Mutating a nanobody against a type III secretion co-chaperone

The target is an EscE/YscE/SsaE family type III secretion system needle protein co-chaperone from Endozoicomonas.

Target sequence: MKDQNTDNEKIHLSDLEDRLILDTQGELREEVLKELVEEAFRLKTARDKGLSPDEFETNDRMITALMAAAEVVDKTWNTHHKKH

Starting nanobody, numbered sequentially: QVQLVESGGGSVQAGGSLRLSCAASGNTSSIYLMGWFRQAPGKEREGVAALFTSSGNTYYADSVKGRFTVSLDNAKNTVYLQMNSLKPEDTALYYCAAASLFNAVRFPHPNSEFYWGQGTQVTVSA

Here is the predicted structure of the unmutated complex.
């Protein structure tokens, strides 16, 4: 496959790490973390209100994934912007 | 730092209503969730109601659903708890709490890293 579009060197949503590298003031880090944590909380509150067993399992996996993603975002930002 | 100042507690008869207020001051931009805990004598502190300050997403404990309403006045950084149809089992010391980003998902479980108010007593007589 040929390279289809060289003007696509812009940061894509799937290239979040590249955007975090450019995020020297931490504004993107804070926005992404806020969104991930708020979504995890929404799912946790739905779980606490009582879900069917199938919905509970799916919900729990999503909560775990969102919080893991938040940790990765925070670590990635710190790796590129913090001294230790 | 964040300071939380509660008000509105008191004594009422069963079936009555009370409205609690909690004003936040200081570095309020660090607050991602505001809510209420309560602790009855001999019981563990439990989360009662909360909301996320950005989204307005709310949480209610099963024991208060349909009776309590949490709300936020962003202009005043003040969270309210409207308590209707009060029952004697609602008798407790009510605490305002605020959580930073990663700590917000710990609600409704108490966490030492929450910001805490001093508590206001609610007493519901039969």
């Amino acid at each position: 496959m040929k390279d289809q579009n060289t003007d696509n060197e812009k940061i894509h949503l799937s290239d979040l790490e590249d955007r975090l590298i450019l995020d020297t003031q931490g504004e993107l880090r804070e926005e992404v973390l806020k969104e991930l944590v708020e979504e995890a909380f929404r799912l946790k509150t739905a779980r606490d209100k009582g879900l069917s067993p199938d919905e509970f399992e799916t919900n729990d996996r999503m909560i775990t994934a969102l919080m893991a993603a938040a940790e990765v975002v925070d670590k990635t930002w710190n790796t590129h912007h913090k001294k230790h | 730092q964040v300071q939380l100042v509660e008000s509105g507690g008191g004594s009422v008869q069963a079936g009555g209503s009370l409205r609690l207020s909690c004003a936040a001051s200081g570095n309020t931009s660090s607050i991602y969730l505001m809510g209420w805990f309560r602790q009855a004598p001999g019981k563990e502190r439990e989360g009662v109601a909360a909301l996320f300050t950005s989204s307005g997403n709310t949480y209610y404990a099963d024991s208060v659903k349909g009776r309590f309403t949490v709300s936020l006045d962003n202009a005043k950084n003040t969270v309210y708890l409207q308590m209707n149809s009060l029952k004697p089992e609602d008798t407790a010391l009510y605490y305002c709490a605020a959580a930073s980003l990663f700590n917000a998902v710990r609600f409704p479980h108490p966490n030492s890293e929450f910001y805490w108010g001093q508590g206001t007593q609610v007493t519901v007589s039969a």

Every structure and effect described here is predicted, and none rests on a binding measurement.

1. The first trial combines S30->R, F102->N and P108->Y in the nanobody. S30 has no steady contact, F102 lies against target L33, A70 and D74, and P108 grazes target K44. The variant is predicted to bind worse than the starting design, which remains the incumbent. No reliable pose emerges, and the three effects cannot be separated.

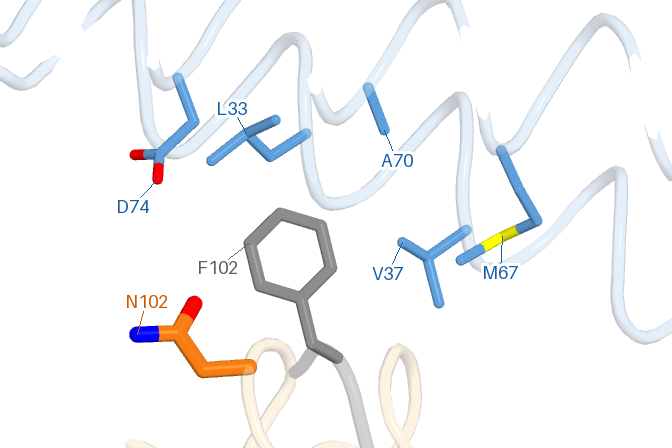
F102->N overlaid on the earlier pose near target L33, M67, A70 and D74, with the old side chain gray, the new one orange and target residues blue. Throughout, dashed lines are the polar contacts of just the one model drawn; a bond that most other predictions lack is treated as absent in the text.

2. L101->P replaces a CDR3 leucine that contacts target L33, K34 and V37. The mutation is computed to be unfavorable and leaves the pose uncertain. Proline probably shortens the hydrophobic reach and constrains the loop.

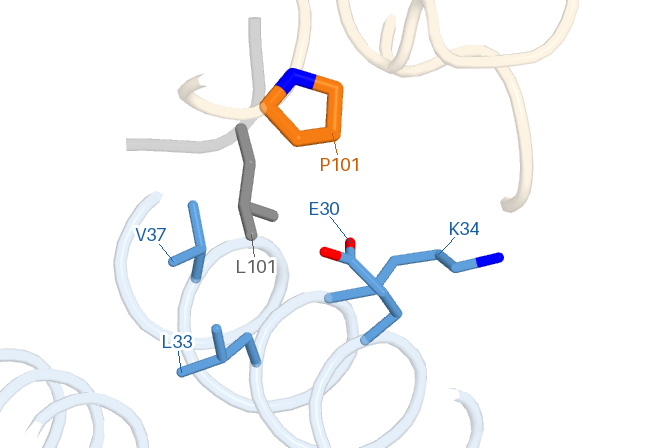
L101->P overlaid on the earlier pose near target E30, L33, K34 and V37.

3. S30->R and P108->Y return, now with F107->W. In CDR3, F107 rests on target F41, and its backbone hydrogen-bonds to target K44. This variant is predicted to bind far better and becomes the incumbent. W107 keeps the F41 contact without the backbone bond, Y108 meets target K44 and hydrogen-bonds to T45, and R30 makes no steady contact. Broader aromatic coverage plausibly helps, though this trial isolates no mutation.

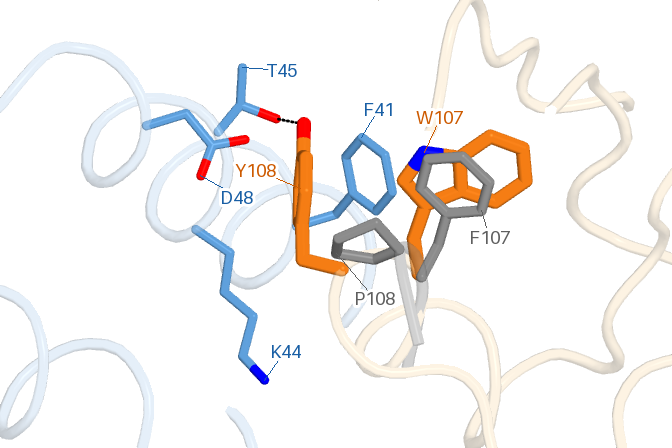
P108->Y and F107->W beside target F41, K44, T45 and D48.

4. F102->N is tried alone, replacing a CDR3 ring that now touches target L33, M67, A70 and D74. The result is superior by the score and is carried forward. N102 hydrogen-bonds to target D74, suggesting that a polar donor suits this carboxylate better than a ring. This design differs from the variant of trial 1 only by W107, so the tryptophan matters in this background.

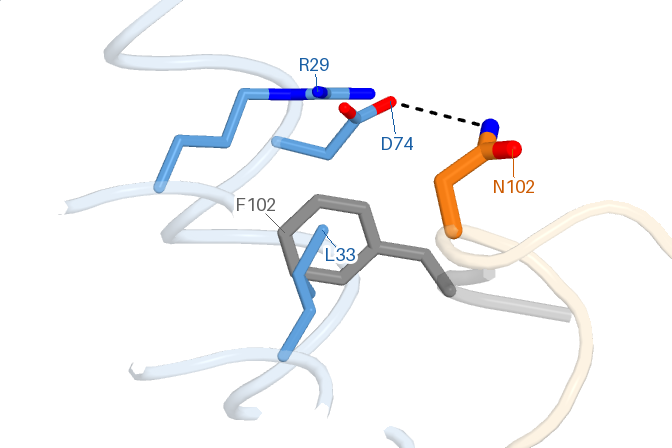
F102->N near target R29, L33 and D74, with the old binder overlaid on the new pose.

5. R106->F exchanges a CDR3 arginine that lies on target M67 and forms a salt bridge with E71. The mutation is predicted to destabilize the complex greatly, and no dependable pose results. Phenylalanine could cover the methionine but offers the glutamate no polar partner.

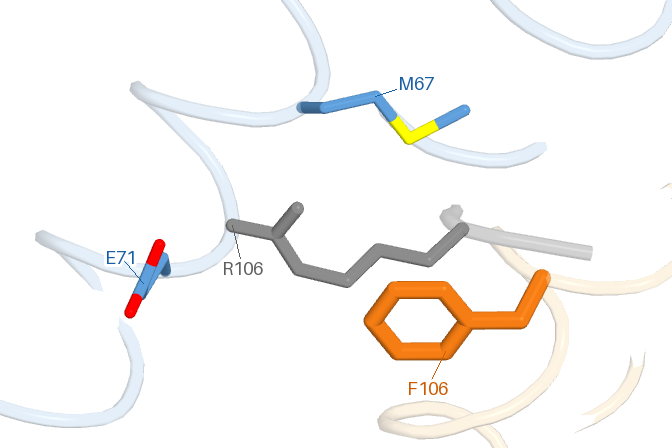
R106->F beside target M67 and E71.

6. Y59->V in CDR2 joins W107->I and H109->S in CDR3. Y59 and W107 both contact target F41, while H109 contacts target M67. The variant is a much poorer predicted binder, with an unresolved pose. Removing three rings probably costs too much packing, but their shares are unknown.

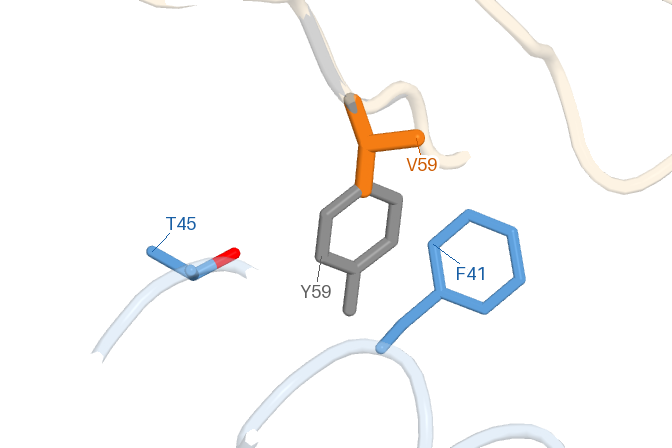
Y59->V overlaid on the earlier pose near target F41 and T45.

7. Y32->F removes the hydroxyl from a CDR1 tyrosine resting against target K34. The outcome is far inferior by the score, and the binder cannot be placed reliably. The contacts do not explain this, since Y32 makes no hydrogen bond to the target in the incumbent.

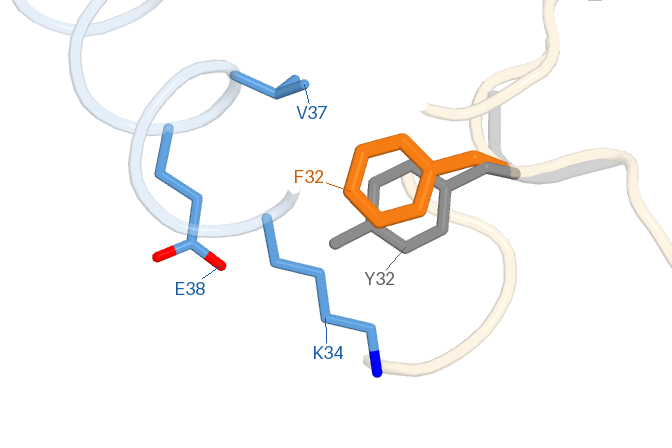
Y32->F overlaid on the earlier pose near target K34, V37 and E38.

8. L33->K puts a charge in CDR1 where the nanobody's leucine touches target F41. The variant is predicted to bind far worse and has no trustworthy pose. Burying lysine beside this hydrophobic surface is probably costly.

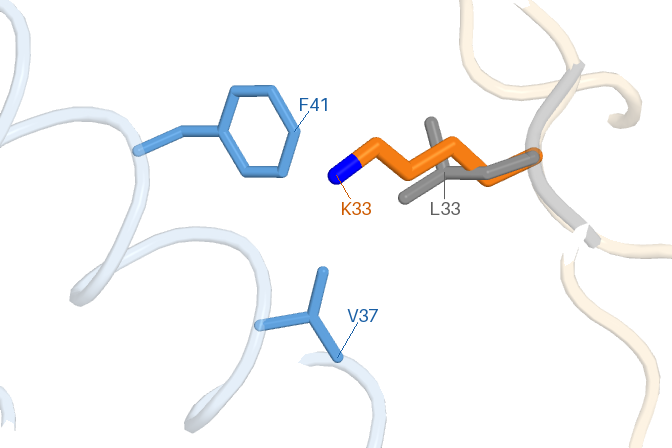
L33->K overlaid on the earlier pose near target V37 and F41.

9. A50->M lengthens a small CDR2 side chain that also touches target F41. The mutation is computed to be strongly unfavorable, leaving the pose in doubt. There may be no room for methionine among the residues surrounding that ring.

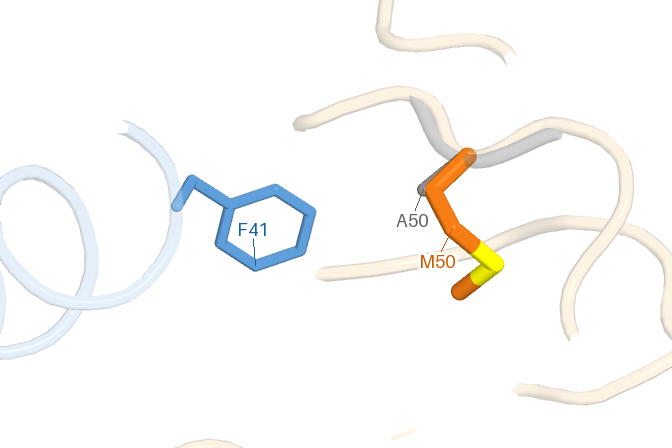
A50->M overlaid on the earlier pose near target F41.

10. L33->T substitutes a shorter, uncharged residue for the nanobody leucine on target F41. Predicted binding is about unchanged, and the incumbent stays. T33 only brushes F41, so close packing from this position appears dispensable.

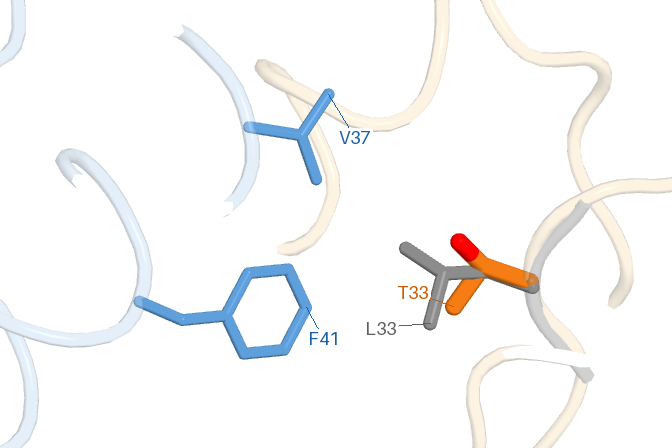
L33->T beside target V37 and F41.

11. F52->V shrinks a CDR2 residue that contacts target V37 and F41. The variant is a better predicted binder and becomes the incumbent. V52 has no steady target contact, while nanobody V105 trades target V37 for L36. Removing bulk may let CDR3 settle differently, though the contacts alone do not establish the cause.

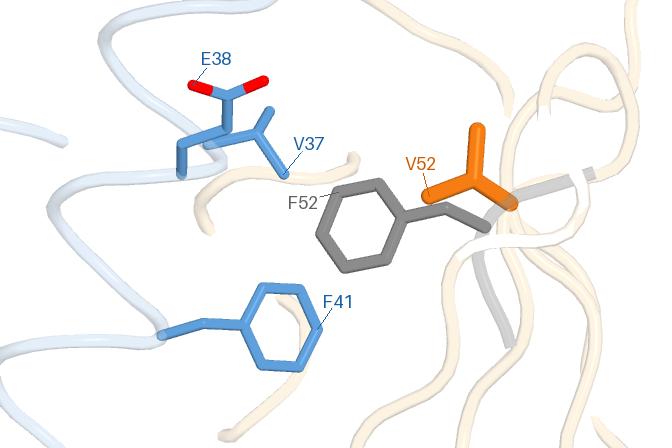
F52->V beside target V37, E38 and F41.

12. L101->F enlarges the CDR3 leucine, which now lies against target E30, L33 and K34. The mutation is predicted to destabilize the complex severely, and no firm pose is found. A rigid ring may fit poorly against this stretch of helix.

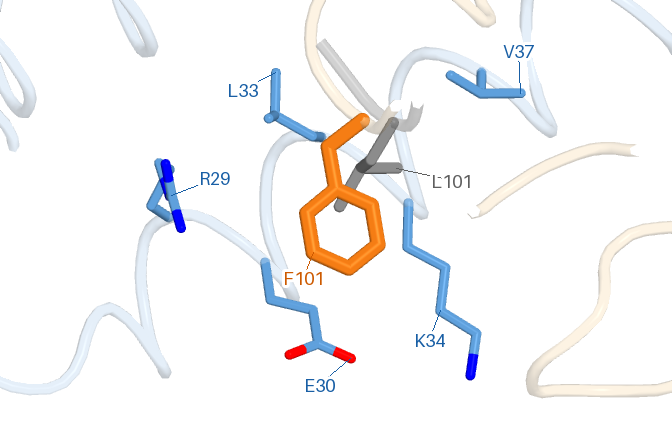
L101->F beside target R29, E30, L33, K34 and V37.

13. L101->Q offers the same three target residues a polar side chain. The variant is predicted to bind far worse. Q101 hydrogen-bonds to the backbone of target E30 and still touches L33, but both it and nanobody Y32 lose contact with target K34. The new bond apparently cannot replace leucine's hydrophobic fit.

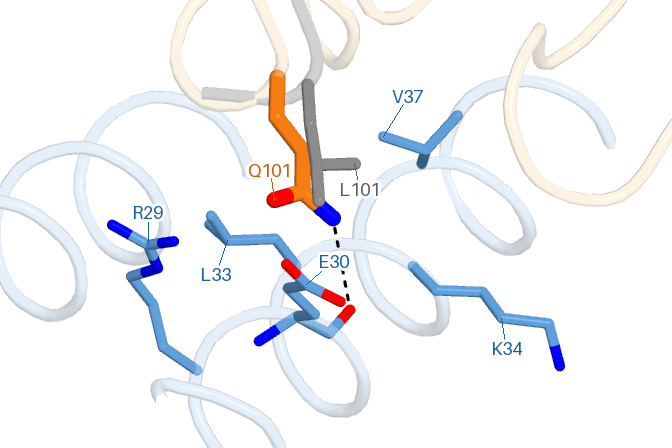
L101->Q beside target R29, E30, L33, K34 and V37.

14. R106->Y revisits the arginine that contacts target M67 and pairs with E71. The result is inferior by the score. Y106 retains M67 and hydrogen-bonds to E71, while nanobody V105 loses target L36. Together with trial 5, this suggests that E71 is served best by a positive charge, less well by a hydroxyl and poorly by a bare ring.

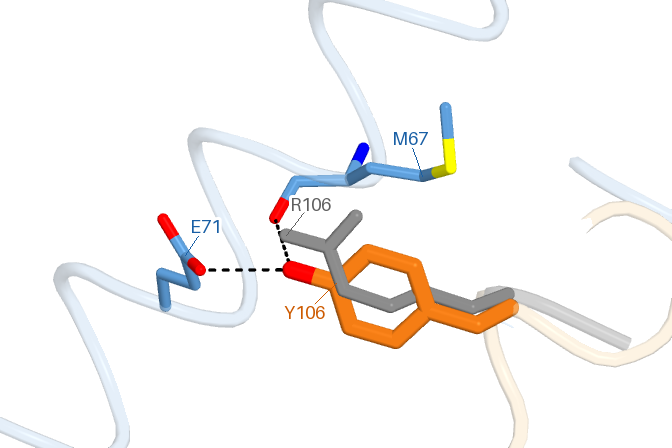
R106->Y beside target M67 and E71.

15. Y32->F, L101->I and Y108->E are combined. On the target, Y32 touches K34 and V37, L101 touches E30, L33 and K34, and Y108 touches F41 and K44. The set is computed to be highly unfavorable. The pose shifts: I101 keeps the leucine's partners, but F32 moves to target V37 and E38, E108 makes no steady contact, and N102 loses target D74. Lost packing at 108 may contribute, although Y32->F was already costly alone.

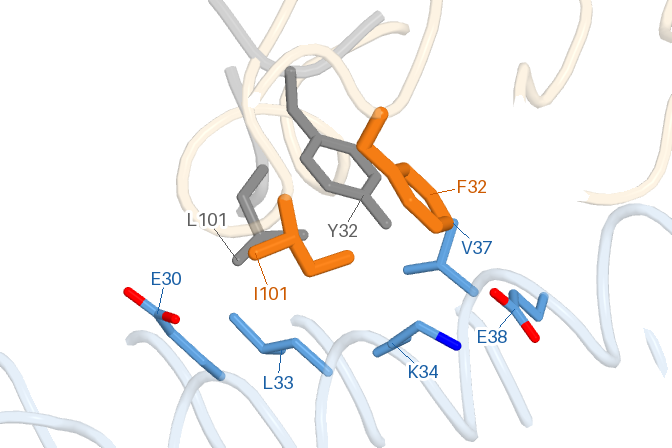
L101->I and Y32->F beside target E30, L33, K34, V37 and E38.

16. Y32->R replaces the CDR1 ring on target K34 and V37 with a long, positive side chain. The variant is a far poorer predicted binder. R32 forms a salt bridge with target E71 in a shifted pose, while nanobody L33 loses target F41 and V105 loses target L36. The charge pair seems to come at the expense of hydrophobic packing.

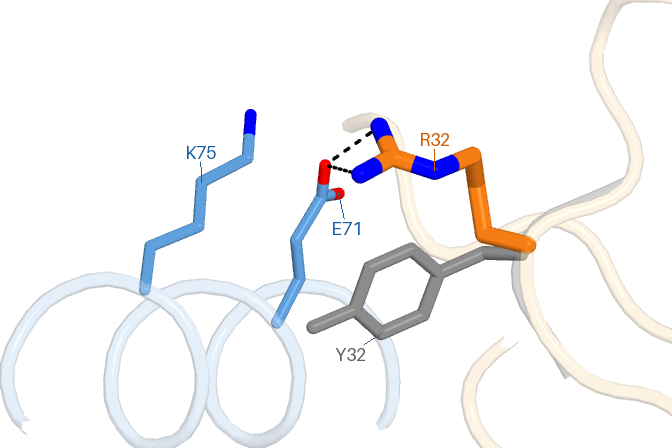
Y32->R near target E71 and K75, with the old binder overlaid on the new pose.

17. L33->G removes the nanobody side chain that touches target F41. The mutation is predicted to destabilize the complex greatly, with no credible pose. Since threonine is tolerated, the likelier cause is a cavity or a looser CDR1 rather than loss of the F41 contact itself.

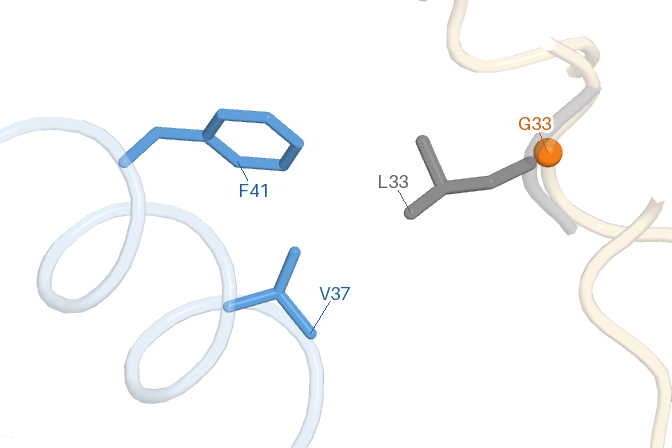
L33->G overlaid on the earlier pose near target V37 and F41.

18. R30->Y, Y59->F and L101->F alter all three CDRs. R30 has no steady partner, Y59 rests on target F41, and L101 meets target E30, L33 and K34. The variant is far inferior by the score, and its pose is uncertain. L101->F could account for this alone, as in trial 12, so little is learned about the other two.

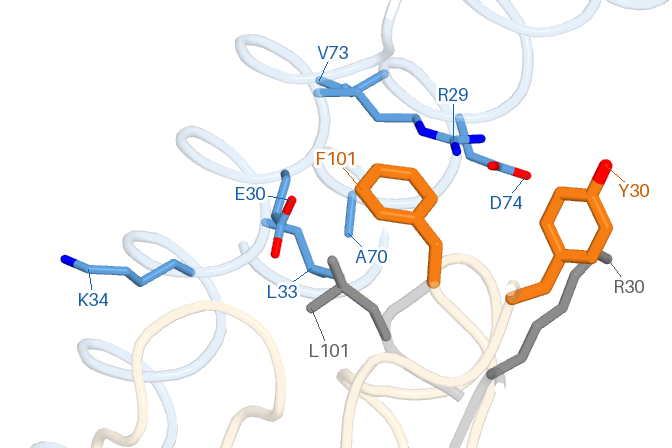
L101->F and R30->Y with target R29, E30, L33, K34, A70, V73 and D74.

19. Y59->E, V105->F and R106->Q are made together. Y59 contacts target F41, V105 sits among target L36, L66, M67 and A70, and R106 touches target M67 and pairs with E71. The variant is predicted to bind far worse and lacks a reliable pose. A charge beside F41, crowding at 105 and the removal of the salt bridge are all plausible causes.

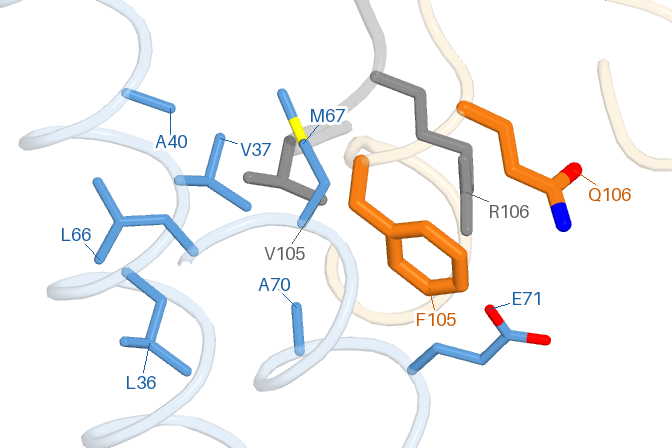
V105->F and R106->Q beside target L36, V37, A40, L66, M67, A70 and E71.

The best design is the incumbent from trial 11, carrying S30->R, F52->V, F102->N, F107->W and P108->Y. It is predicted to bind far better than the start, and its interface is modelled with confidence.

Final sequence: QVQLVESGGGSVQAGGSLRLSCAASGNTSRIYLMGWFRQAPGKEREGVAALVTSSGNTYYADSVKGRFTVSLDNAKNTVYLQMNSLKPEDTALYYCAAASLNNAVRWYHPNSEFYWGQGTQVTVSA

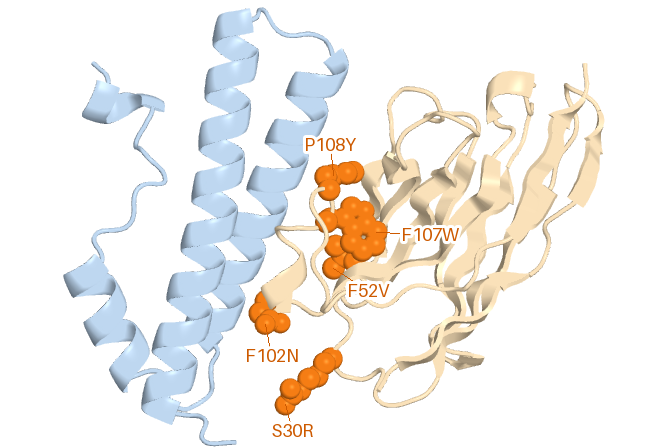
The final complex, with the target pale blue, the binder pale orange and side chains that differ from the start as orange spheres.

The predictions favor a nanobody that surrounds target F41 with aromatic residues at 59, 107 and 108, a small alanine at 50 and leucine or threonine at 33. At 52, valine is preferred to phenylalanine. Leucine at 101 and tyrosine at 32 cover the target helix from E30 to V37, and both outperform every replacement tried. V105 and H109 contact the surface around target M67, although neither is tested alone. The target's acidic residues call for polar partners: arginine at 106 for E71 and asparagine at 102 for D74.

The predictions disfavor extra bulk at nanobody position 50, lysine or glycine at 33, proline, phenylalanine or glutamine at 101, and loss of the positive charge at 106. They also weigh against gaining a hydrogen bond or salt bridge at the cost of existing hydrophobic packing.